Designing an Antibody Fv Against a Flavobacterium Receiver Domain

The binder covers a largely hydrophobic helical face, edged with charged residues, and the neighboring loops of its target, a response regulator receiver domain-containing protein from Flavobacterium. All structures and binding outcomes here are computed predictions, not laboratory measurements.

Target sequence: MKKAELTYIIDDDNIFVFVLKKLLEKNENFVQVKDFKNGEDVLDILEKNSEFPDIILLDINMPVVDGWQFLQKLEELPNKEKLKVFVMSSSIDVADVEKSKEFTTVKNYISKPINQEKLNELLSLL

Starting antibody Fv: VH: QVELVQSGAEVKKPGESLKISCKGSGYTSEVQSDGWVRQAPGKGLEWMGIIVLDSGLARYSPSFQGQVTISADKSISTAYLQWSSLKASDTAMYYCARRDPLSPRGEDEYWGQGTLVTVSS VL: DIALTQPASVSGSPGQSITISCTGTSSDIGNRNYISWYQQHPGKAPKLMIYEDSKRPSGVSNRFSGSKSGNTASLTISGLQAEDEADYYCSSYGGFGSIQVFGGGTKLTVL

Structure prediction before any mutation:
Amino acid sequence: MKKAELTYIIDDDNIFVFVLKKLLEKNENFVQVKDFKNGEDVLDILEKNSEFPDIILLDINMPVVDGWQFLQKLEELPNKEKLKVFVMSSSIDVADVEKSKEFTTVKNYISKPINQEKLNELLSLL
Amino acid sequence: QVELVQSGAEVKKPGESLKISCKGSGYTSEVQSDGWVRQAPGKGLEWMGIIVLDSGLARYSPSFQGQVTISADKSISTAYLQWSSLKASDTAMYYCARRDPLSPRGEDEYWGQGTLVTVSS
Amino acid sequence: DIALTQPASVSGSPGQSITISCTGTSSDIGNRNYISWYQQHPGKAPKLMIYEDSKRPSGVSNRFSGSKSGNTASLTISGLQAEDEADYYCSSYGGFGSIQVFGGGTKLTVL
């Protein structure tokens, strides 16, 4: 099973992020984890090529730059094909699942809650 | 053994404040969360909200946002539910439910015995 | 936004099987949220009978089984016994239990 050396969490839900970080800390296949409340800081990091995560866990329903806007901007990056985005939501709408497939960076759509089984399935897609 | 003990029954008048507690013992889990559930006399269960004891982060059901305060003191494994101004409609049984959010739900979920709150003039 | 609808009451005779339904008022219940089932006897705290749609906690009889199909979750009780007479609640949860909703409850009468 592959390891994720660097994982970004983009989610403004502080309770979910706190628990998710604890869950990732218990999984030896997730080495370093950073969290961001919105995608703007992540886009800046990626555009400057200063850091490059193996995995982005993205909440689609963020208020300022929503996850769809983030994904659109991500598709404009020159190294986008190396990015592995997993879209998180508390609800799996068929329309949202189909919309997520329009983005080449999105590898899967994952419903909340997240557990070790879902994390291990995620790693199998690396 | 894990045990949750809630504070005793309360008889109050409208407009009074109240803080009830849910104290845990015997926990070895890394993280604890505590949920509060209301049950009015003869009615169903209503989820009120949750707190993660370790961080103090709380979330409320929309129906209860601004109506109650959920807080915790991790050092004594205790969660609290608090009203600043009680209403007659707050008369209900209040349950706490505690779990390790890192574990499967059915393995580490425990319930307190309930606290009956009666609000009448 | 999730609202869970249950029948107000169901009844059965000892030894029979009964099923209690739990239907989402939106299209979201299907494959999206885990469903739990709770049993509550008068004057007692709820007891978890089914979690993650179909799993039983340790100590819960295999007479209790849960399933989910489309927008409906079901609790089935086989070999109905007098002590099964209680209120039953379905519940939907997500986000590590940070968001939870209960159905309106079903009173089971054993005749």
């Amino acid at each position: 099973m592959k390891k994720a050396e660097l994982t970004y969490i983009i989610d403004d839900d502080n309770i979910f992020v706190f628990v998710l970080k604890k869950l990732l800390e218990k999984n030896e296949n997730f080495v370093q984890v950073k969290d961001f409340k919105n995608g703007e800081d992540v886009l800046d990091i990626l555009e400057k090529n200063s850091e490059f995560p193996d995995i982005i866990l993205l909440d689609i329903n963020m208020p300022v730059v929503d996850g769809w806007q983030f994904l659109q901007k991500l598709e404009e990056l020159p190294n986008k094909e190396k990015l592995k985005v997993f879209v998180m939501s508390s609800s799996i709408d068929v329309a949202d699942v189909e919309k997520s497939k329009e983005f080449t960076t999105v590898k899967n759509y994952i419903s909340k809650p997240i557990n070790q089984e879902k994390l291990n399935e995620l790693l199998s897609l690396l | 053994q894990v045990e949750l003990v809630q504070s005793g029954a309360e008889v109050k008048k409208p407009g009074e404040s109240l803080k009830i507690s849910c104290k845990g013992s015997g926990y070895t889990s890394e993280v604890q969360s505590d949920g509060w559930v209301r049950q009015a006399p003869g009615k169903g269960l209503e989820w009120m909200g949750i707190i993660v004891l370790d961080s103090g982060l709380a979330r409320y059901s929309p129906s209860f946002q601004g109506q109650v305060t959920i807080s915790a003191d991790k050092s004594i494994s205790t969660a609290y539910l608090q009203w600043s101004s009680l209403k007659a409609s707050d008369t209900a049984m209040y349950y706490c439910a505690r779990r390790d959010p890192l574990s499967p739900r059915g393995e580490d979920e425990y319930w307190g015995q309930g606290t009956l709150v009666t609000v009448s003039s | 936004d999730i609202a869970l609808t249950q029948p107000a009451s169901v009844s059965g005779s000892p030894g029979q099987s009964i099923t209690i339904s739990c239907t989402g008022t939106s299209s979201d219940i299907g494959n999206r949220n885990y469903i739990s089932w709770y049993q509550q006897h008068p004057g007692k705290a709820p007891k978890l009978m089914i979690y993650e749609d179909s799993k039983r906690p340790s100590g819960v009889s295999n007479r209790f089984s849960g399933s989910k199909s489309g927008n409906t979750a079901s609790l089935t009780i086989s070999g109905l016994q007098a002590e099964d007479e209680a209120d039953y609640y379905c519940s939907s949860y997500g986000g590590f239990g940070s968001i939870q909703v209960f159905g309106g409850g079903t009173k089971l009468t054993v005749l």

Residues are numbered sequentially along each chain, not by an antibody convention. Each round mutates the parent sequence, the highest-ranking design so far.

1. The mutations are heavy-chain S55->N and light-chain D28->A and F96->Y. S55 touches target F18, D28 has no steady contact, and F96 nestles among target F16, V19, L20, L23 and I114. Predicted binding is reduced, and the parent stays. N55 keeps its contact, but the pose shifts and Y96 only grazes target D59 and N61. The hydrophobic patch may not tolerate the added hydroxyl.

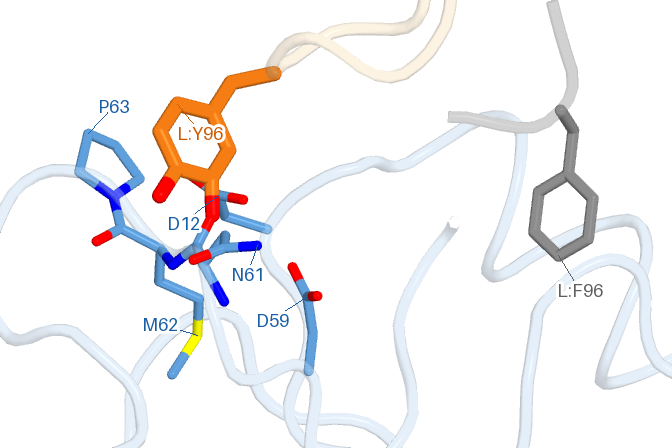
Light-chain F96->Y near target D59 and N61, with the old binder laid onto the new pose (old side chain gray, new orange, target residues blue). Only one of the repeated predictions is pictured each time, with dashes for its possible hydrogen bonds; the discussion ignores those that don't recur across predictions.

2. Heavy-chain R105->Y and light-chain G97->V and S98->T replace residues with no steady target contact. The variant ranks higher and becomes the parent sequence. Of the three, only V97 reaches the target, at I15 and V19. Adding nonpolar surface against the helix is a plausible explanation, although the mutations are not tested separately.

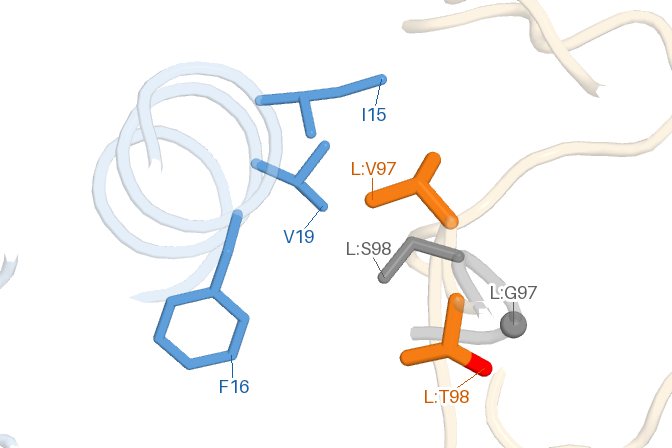
Light-chain G97->V and S98->T with target I15, F16 and V19.

3. Heavy-chain D54->E lengthens a residue lying against target F18, and light-chain N31->D changes one that brushes target I92. Predicted binding is improved, and both are carried forward. E54 still meets F18, while D31 rests more firmly on I92. Closer fit may help, but neither residue forms a salt bridge that would explain the gain.

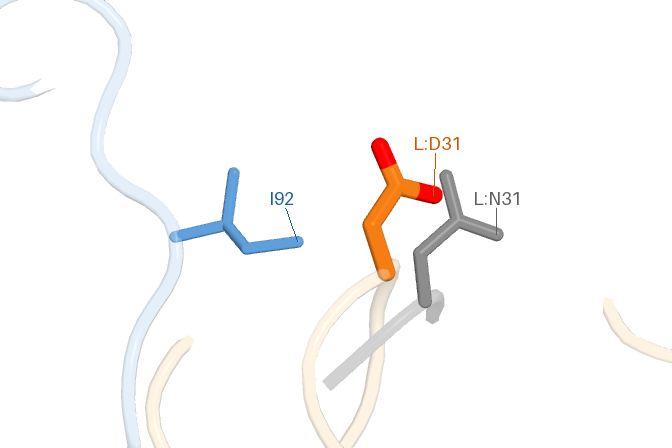
Light-chain N31->D with target I92.

4. Heavy-chain S55->N is paired with light-chain Y34->E. The serine contacts target F18, and the tyrosine lies against target P113. This design is predicted to bind worse and is set aside. N55 retains F18, but E34 hardly reaches P113, and light-chain contacts with target I15, S91 and I92 are lost. An aromatic ring probably suits the proline better than a carboxylate does.

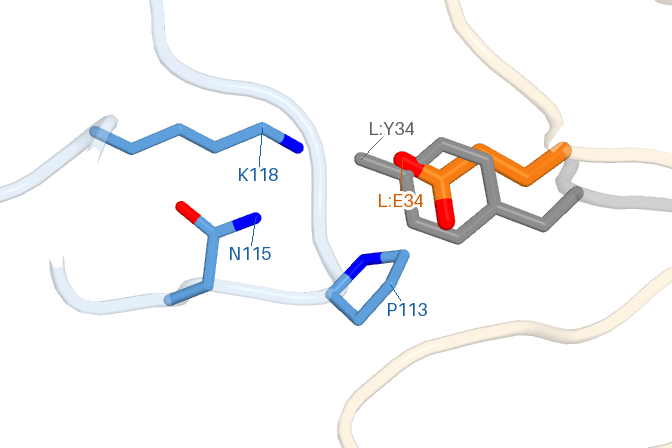
Light-chain Y34->E with target P113, N115 and K118.

5. Heavy-chain S55->N, beside target F18, now accompanies light-chain I35->V and Y93->L, at positions without steady target contact. The variant ranks lower, leaving the parent in place. The mutated positions show no change in contacts. Elsewhere, some form while light-chain V97 loses target I15 and V19, suggesting an indirect rearrangement of the binding loops.

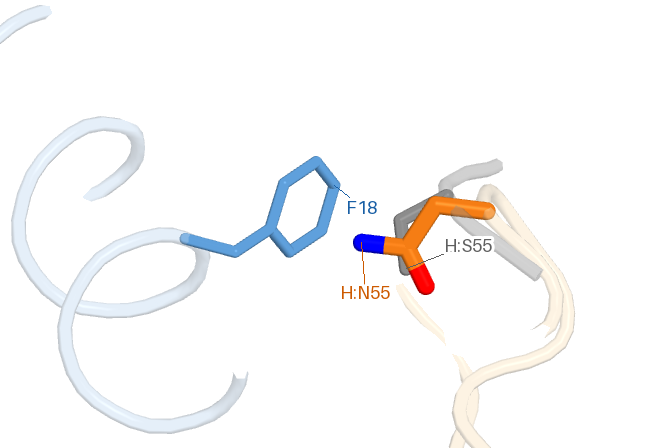
Heavy-chain S55->N with target F18.

6. This round combines heavy-chain P101->L with light-chain Y34->E and Y93->L. P101 touches target V19, Y34 touches target P113, and Y93 has no steady partner. Predicted binding is reduced, so none is kept. L101 preserves its contact, but E34 leaves P113. Heavy-chain L102 loses target K22, and the salt bridge from heavy-chain E30 moves from target K22 to K26. Losing the tyrosine ring may again contribute.

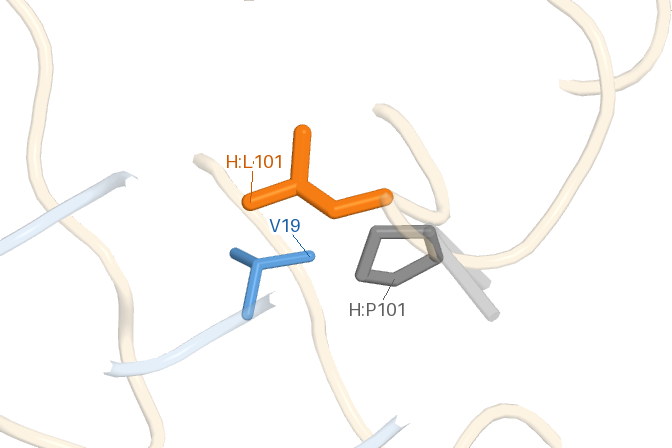
Heavy-chain P101->L with target V19.

7. Heavy-chain A58->T and P104->G join light-chain F96->S. A58 grazes target I15, P104 makes no steady contact, and F96 sits against target F16, V19 and L20. The result ranks lower and is dropped. Contacts at the two heavy-chain positions are unchanged, whereas S96 only skims target D13, K112 and P113. Serine is probably too small and polar to replace the ring.

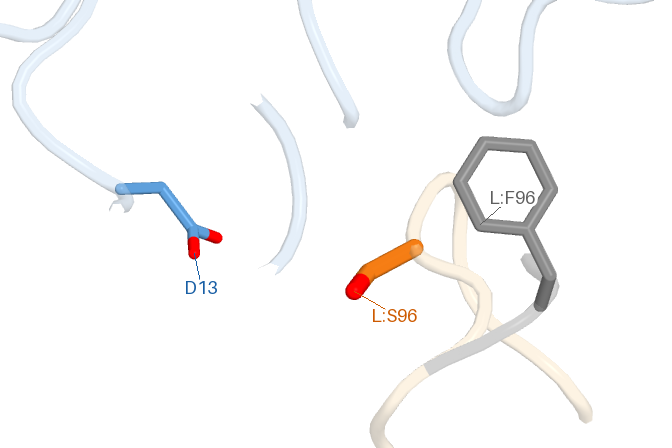
Light-chain F96->S near target D13, with the old binder laid onto the new pose.

8. The mutations are heavy-chain V31->Y and light-chain F96->E and V97->L. V31 contacts target K22, while F96 and V97 together cover target I15, F16, V19 and L20. Predicted binding is greatly reduced, and the parent stands. In a shifted pose, Y31 adds target F18 and K26, L97 keeps only V19, and E96 lies near target D13. Charge repulsion likely compounds the loss of hydrophobic contact.

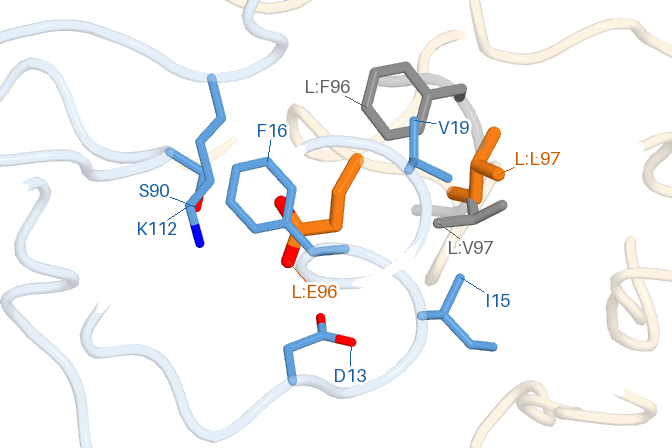
Light-chain F96->E and V97->L near target D13, I15, F16 and V19, with the old binder laid onto the new pose.

9. Heavy-chain V52->M alters a contact with target I15 and F18, and light-chain R32->D alters one with target S90, S91 and I92. The pair is predicted to bind worse and is not retained. M52 additionally reaches target V19, but light-chain V97 loses both I15 and V19. D32 makes only glancing contacts with target S90, S91, K112 and P113. Aspartate may be too short to lie along the loop, and methionine may crowd its neighbors.

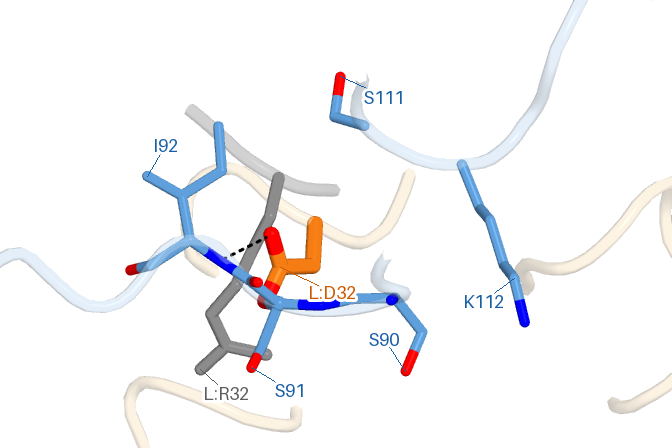
Light-chain R32->D with target S90, S91, I92 and K112.

10. Heavy-chain S55->N and light-chain F96->S are tried together. In the parent, S55 meets target F18, and F96 meets target F16, V19 and L20. The variant ranks lower and is discarded. N55 stays on F18, while S96 holds only F16. A new hydrogen bond from heavy-chain R59 to target N14 apparently cannot make up for the lost contacts.

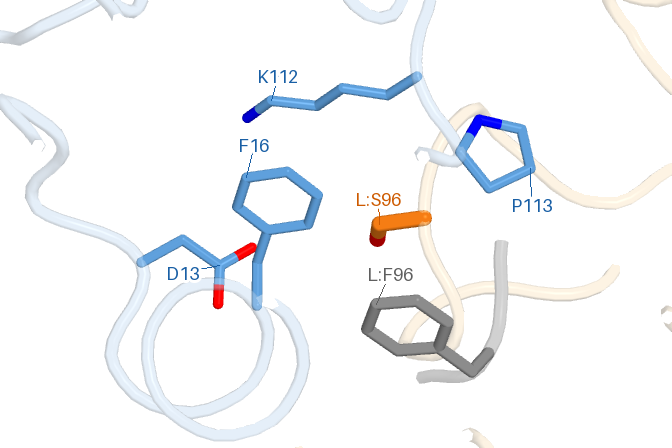
Light-chain F96->S near target D13, F16, K112 and P113, with the old binder laid onto the new pose.

11. Heavy-chain S55->T and light-chain D31->S and Y34->V change residues touching target F18, I92 and P113, respectively. Predicted binding is reduced, and the parent is retained. T55 maintains its contact, but S31 and V34 scarcely reach their partners. The smaller light-chain side chains probably cover the target loops less well.

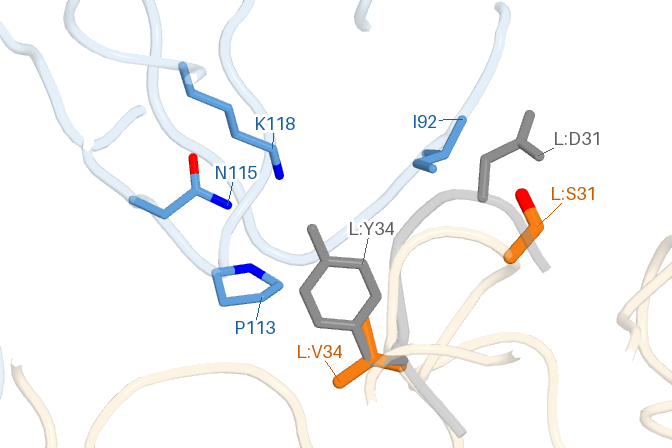
Light-chain Y34->V and D31->S with target I92 and P113.

12. Heavy-chain L57->A and L102->D accompany light-chain F96->Y. L57 touches target N14 and I15; L102 touches target K22, L23 and K26; F96 touches target F16, V19 and L20. This design ranks far lower and is dropped. No reliable pose emerges, so contacts cannot explain the result. Shrinking or adding polarity to three hydrophobic residues at once may leave too little to anchor the binder.

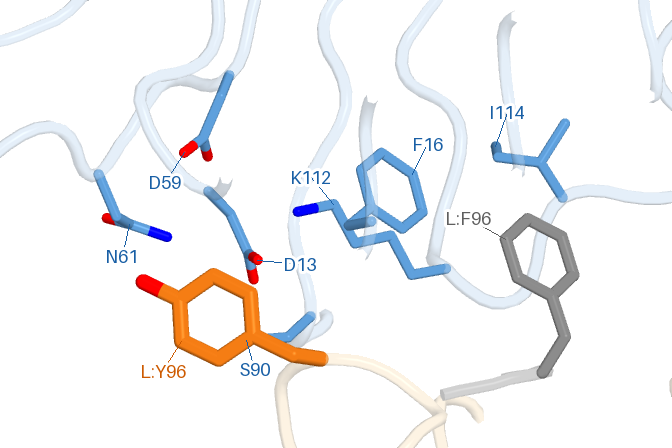
Light-chain F96->Y near target D13, F16 and I114, with the variant laid onto the parent's pose.

13. Light-chain Y34->E and F96->S replace the rings that meet target P113 and target F16, V19 and L20, respectively. The variant is predicted to bind far worse, so the parent remains. The pose shifts, E34 has no steady contact, and S96 merely brushes target D13. Each mutation has appeared in designs with milder losses, suggesting that their costs accumulate.

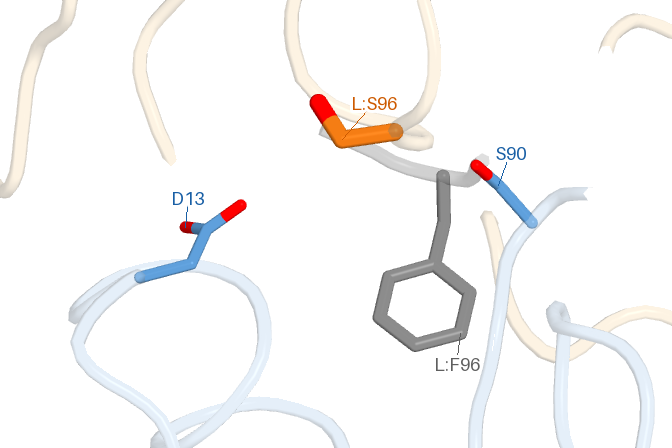
Light-chain F96->S near target D13 and S90, with the old binder laid onto the new pose.

14. Heavy-chain S55->L is combined with light-chain Y34->M and V97->L. S55 contacts target F18, Y34 contacts target P113, and V97 contacts target I15, F16 and V19. Predicted binding is sharply reduced, and none is kept. L55 adds I15, but M34 only grazes P113 and L97 retains just I15. All three replacements are hydrophobic, so shape seems to matter as well as nonpolar character.

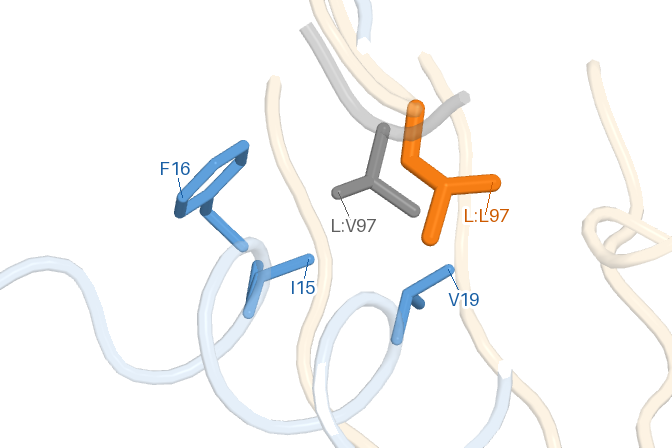
Light-chain V97->L with target I15, F16 and V19.

The best design comes from round 3 and ranks far higher than the start, with a moderately confident predicted interface. It carries heavy-chain D54->E and R105->Y and light-chain N31->D, G97->V and S98->T.

Final antibody Fv: VH: QVELVQSGAEVKKPGESLKISCKGSGYTSEVQSDGWVRQAPGKGLEWMGIIVLESGLARYSPSFQGQVTISADKSISTAYLQWSSLKASDTAMYYCARRDPLSPYGEDEYWGQGTLVTVSS VL: DIALTQPASVSGSPGQSITISCTGTSSDIGDRNYISWYQQHPGKAPKLMIYEDSKRPSGVSNRFSGSKSGNTASLTISGLQAEDEADYYCSSYGGFVTIQVFGGGTKLTVL

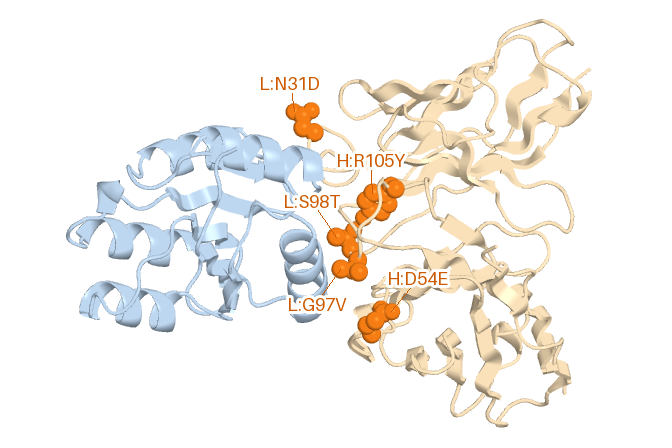
The final complex, with the target pale blue, the binder pale orange and side chains that differ from the start as orange spheres.

The predictions favor a closely fitted hydrophobic center against target I15, F16, V19 and L20, supplied by phenylalanine at light-chain 96 and compact valine at 97. Beside the helix, they favor aromatic light-chain Y34 on target P113, long light-chain R32 along target S90 to I92, and light-chain D31 next to I92.

Nonpolar heavy-chain V31, V52, L57, P101 and L102 cover more of the helix, with heavy-chain E54 and small S55 against target F18. At the edges, heavy-chain R59 and E30 form salt bridges with target D13 and K22, respectively.

The predictions disfavor polar or charged replacements for light-chain F96, especially an acid near target D13, and removal of the light-chain Y34 ring. Designs with larger residues at heavy-chain 55, leucine at light-chain 97 or aspartate at light-chain 32 also rank lower. Because every round changes more than one residue, each of these preferences remains an inference.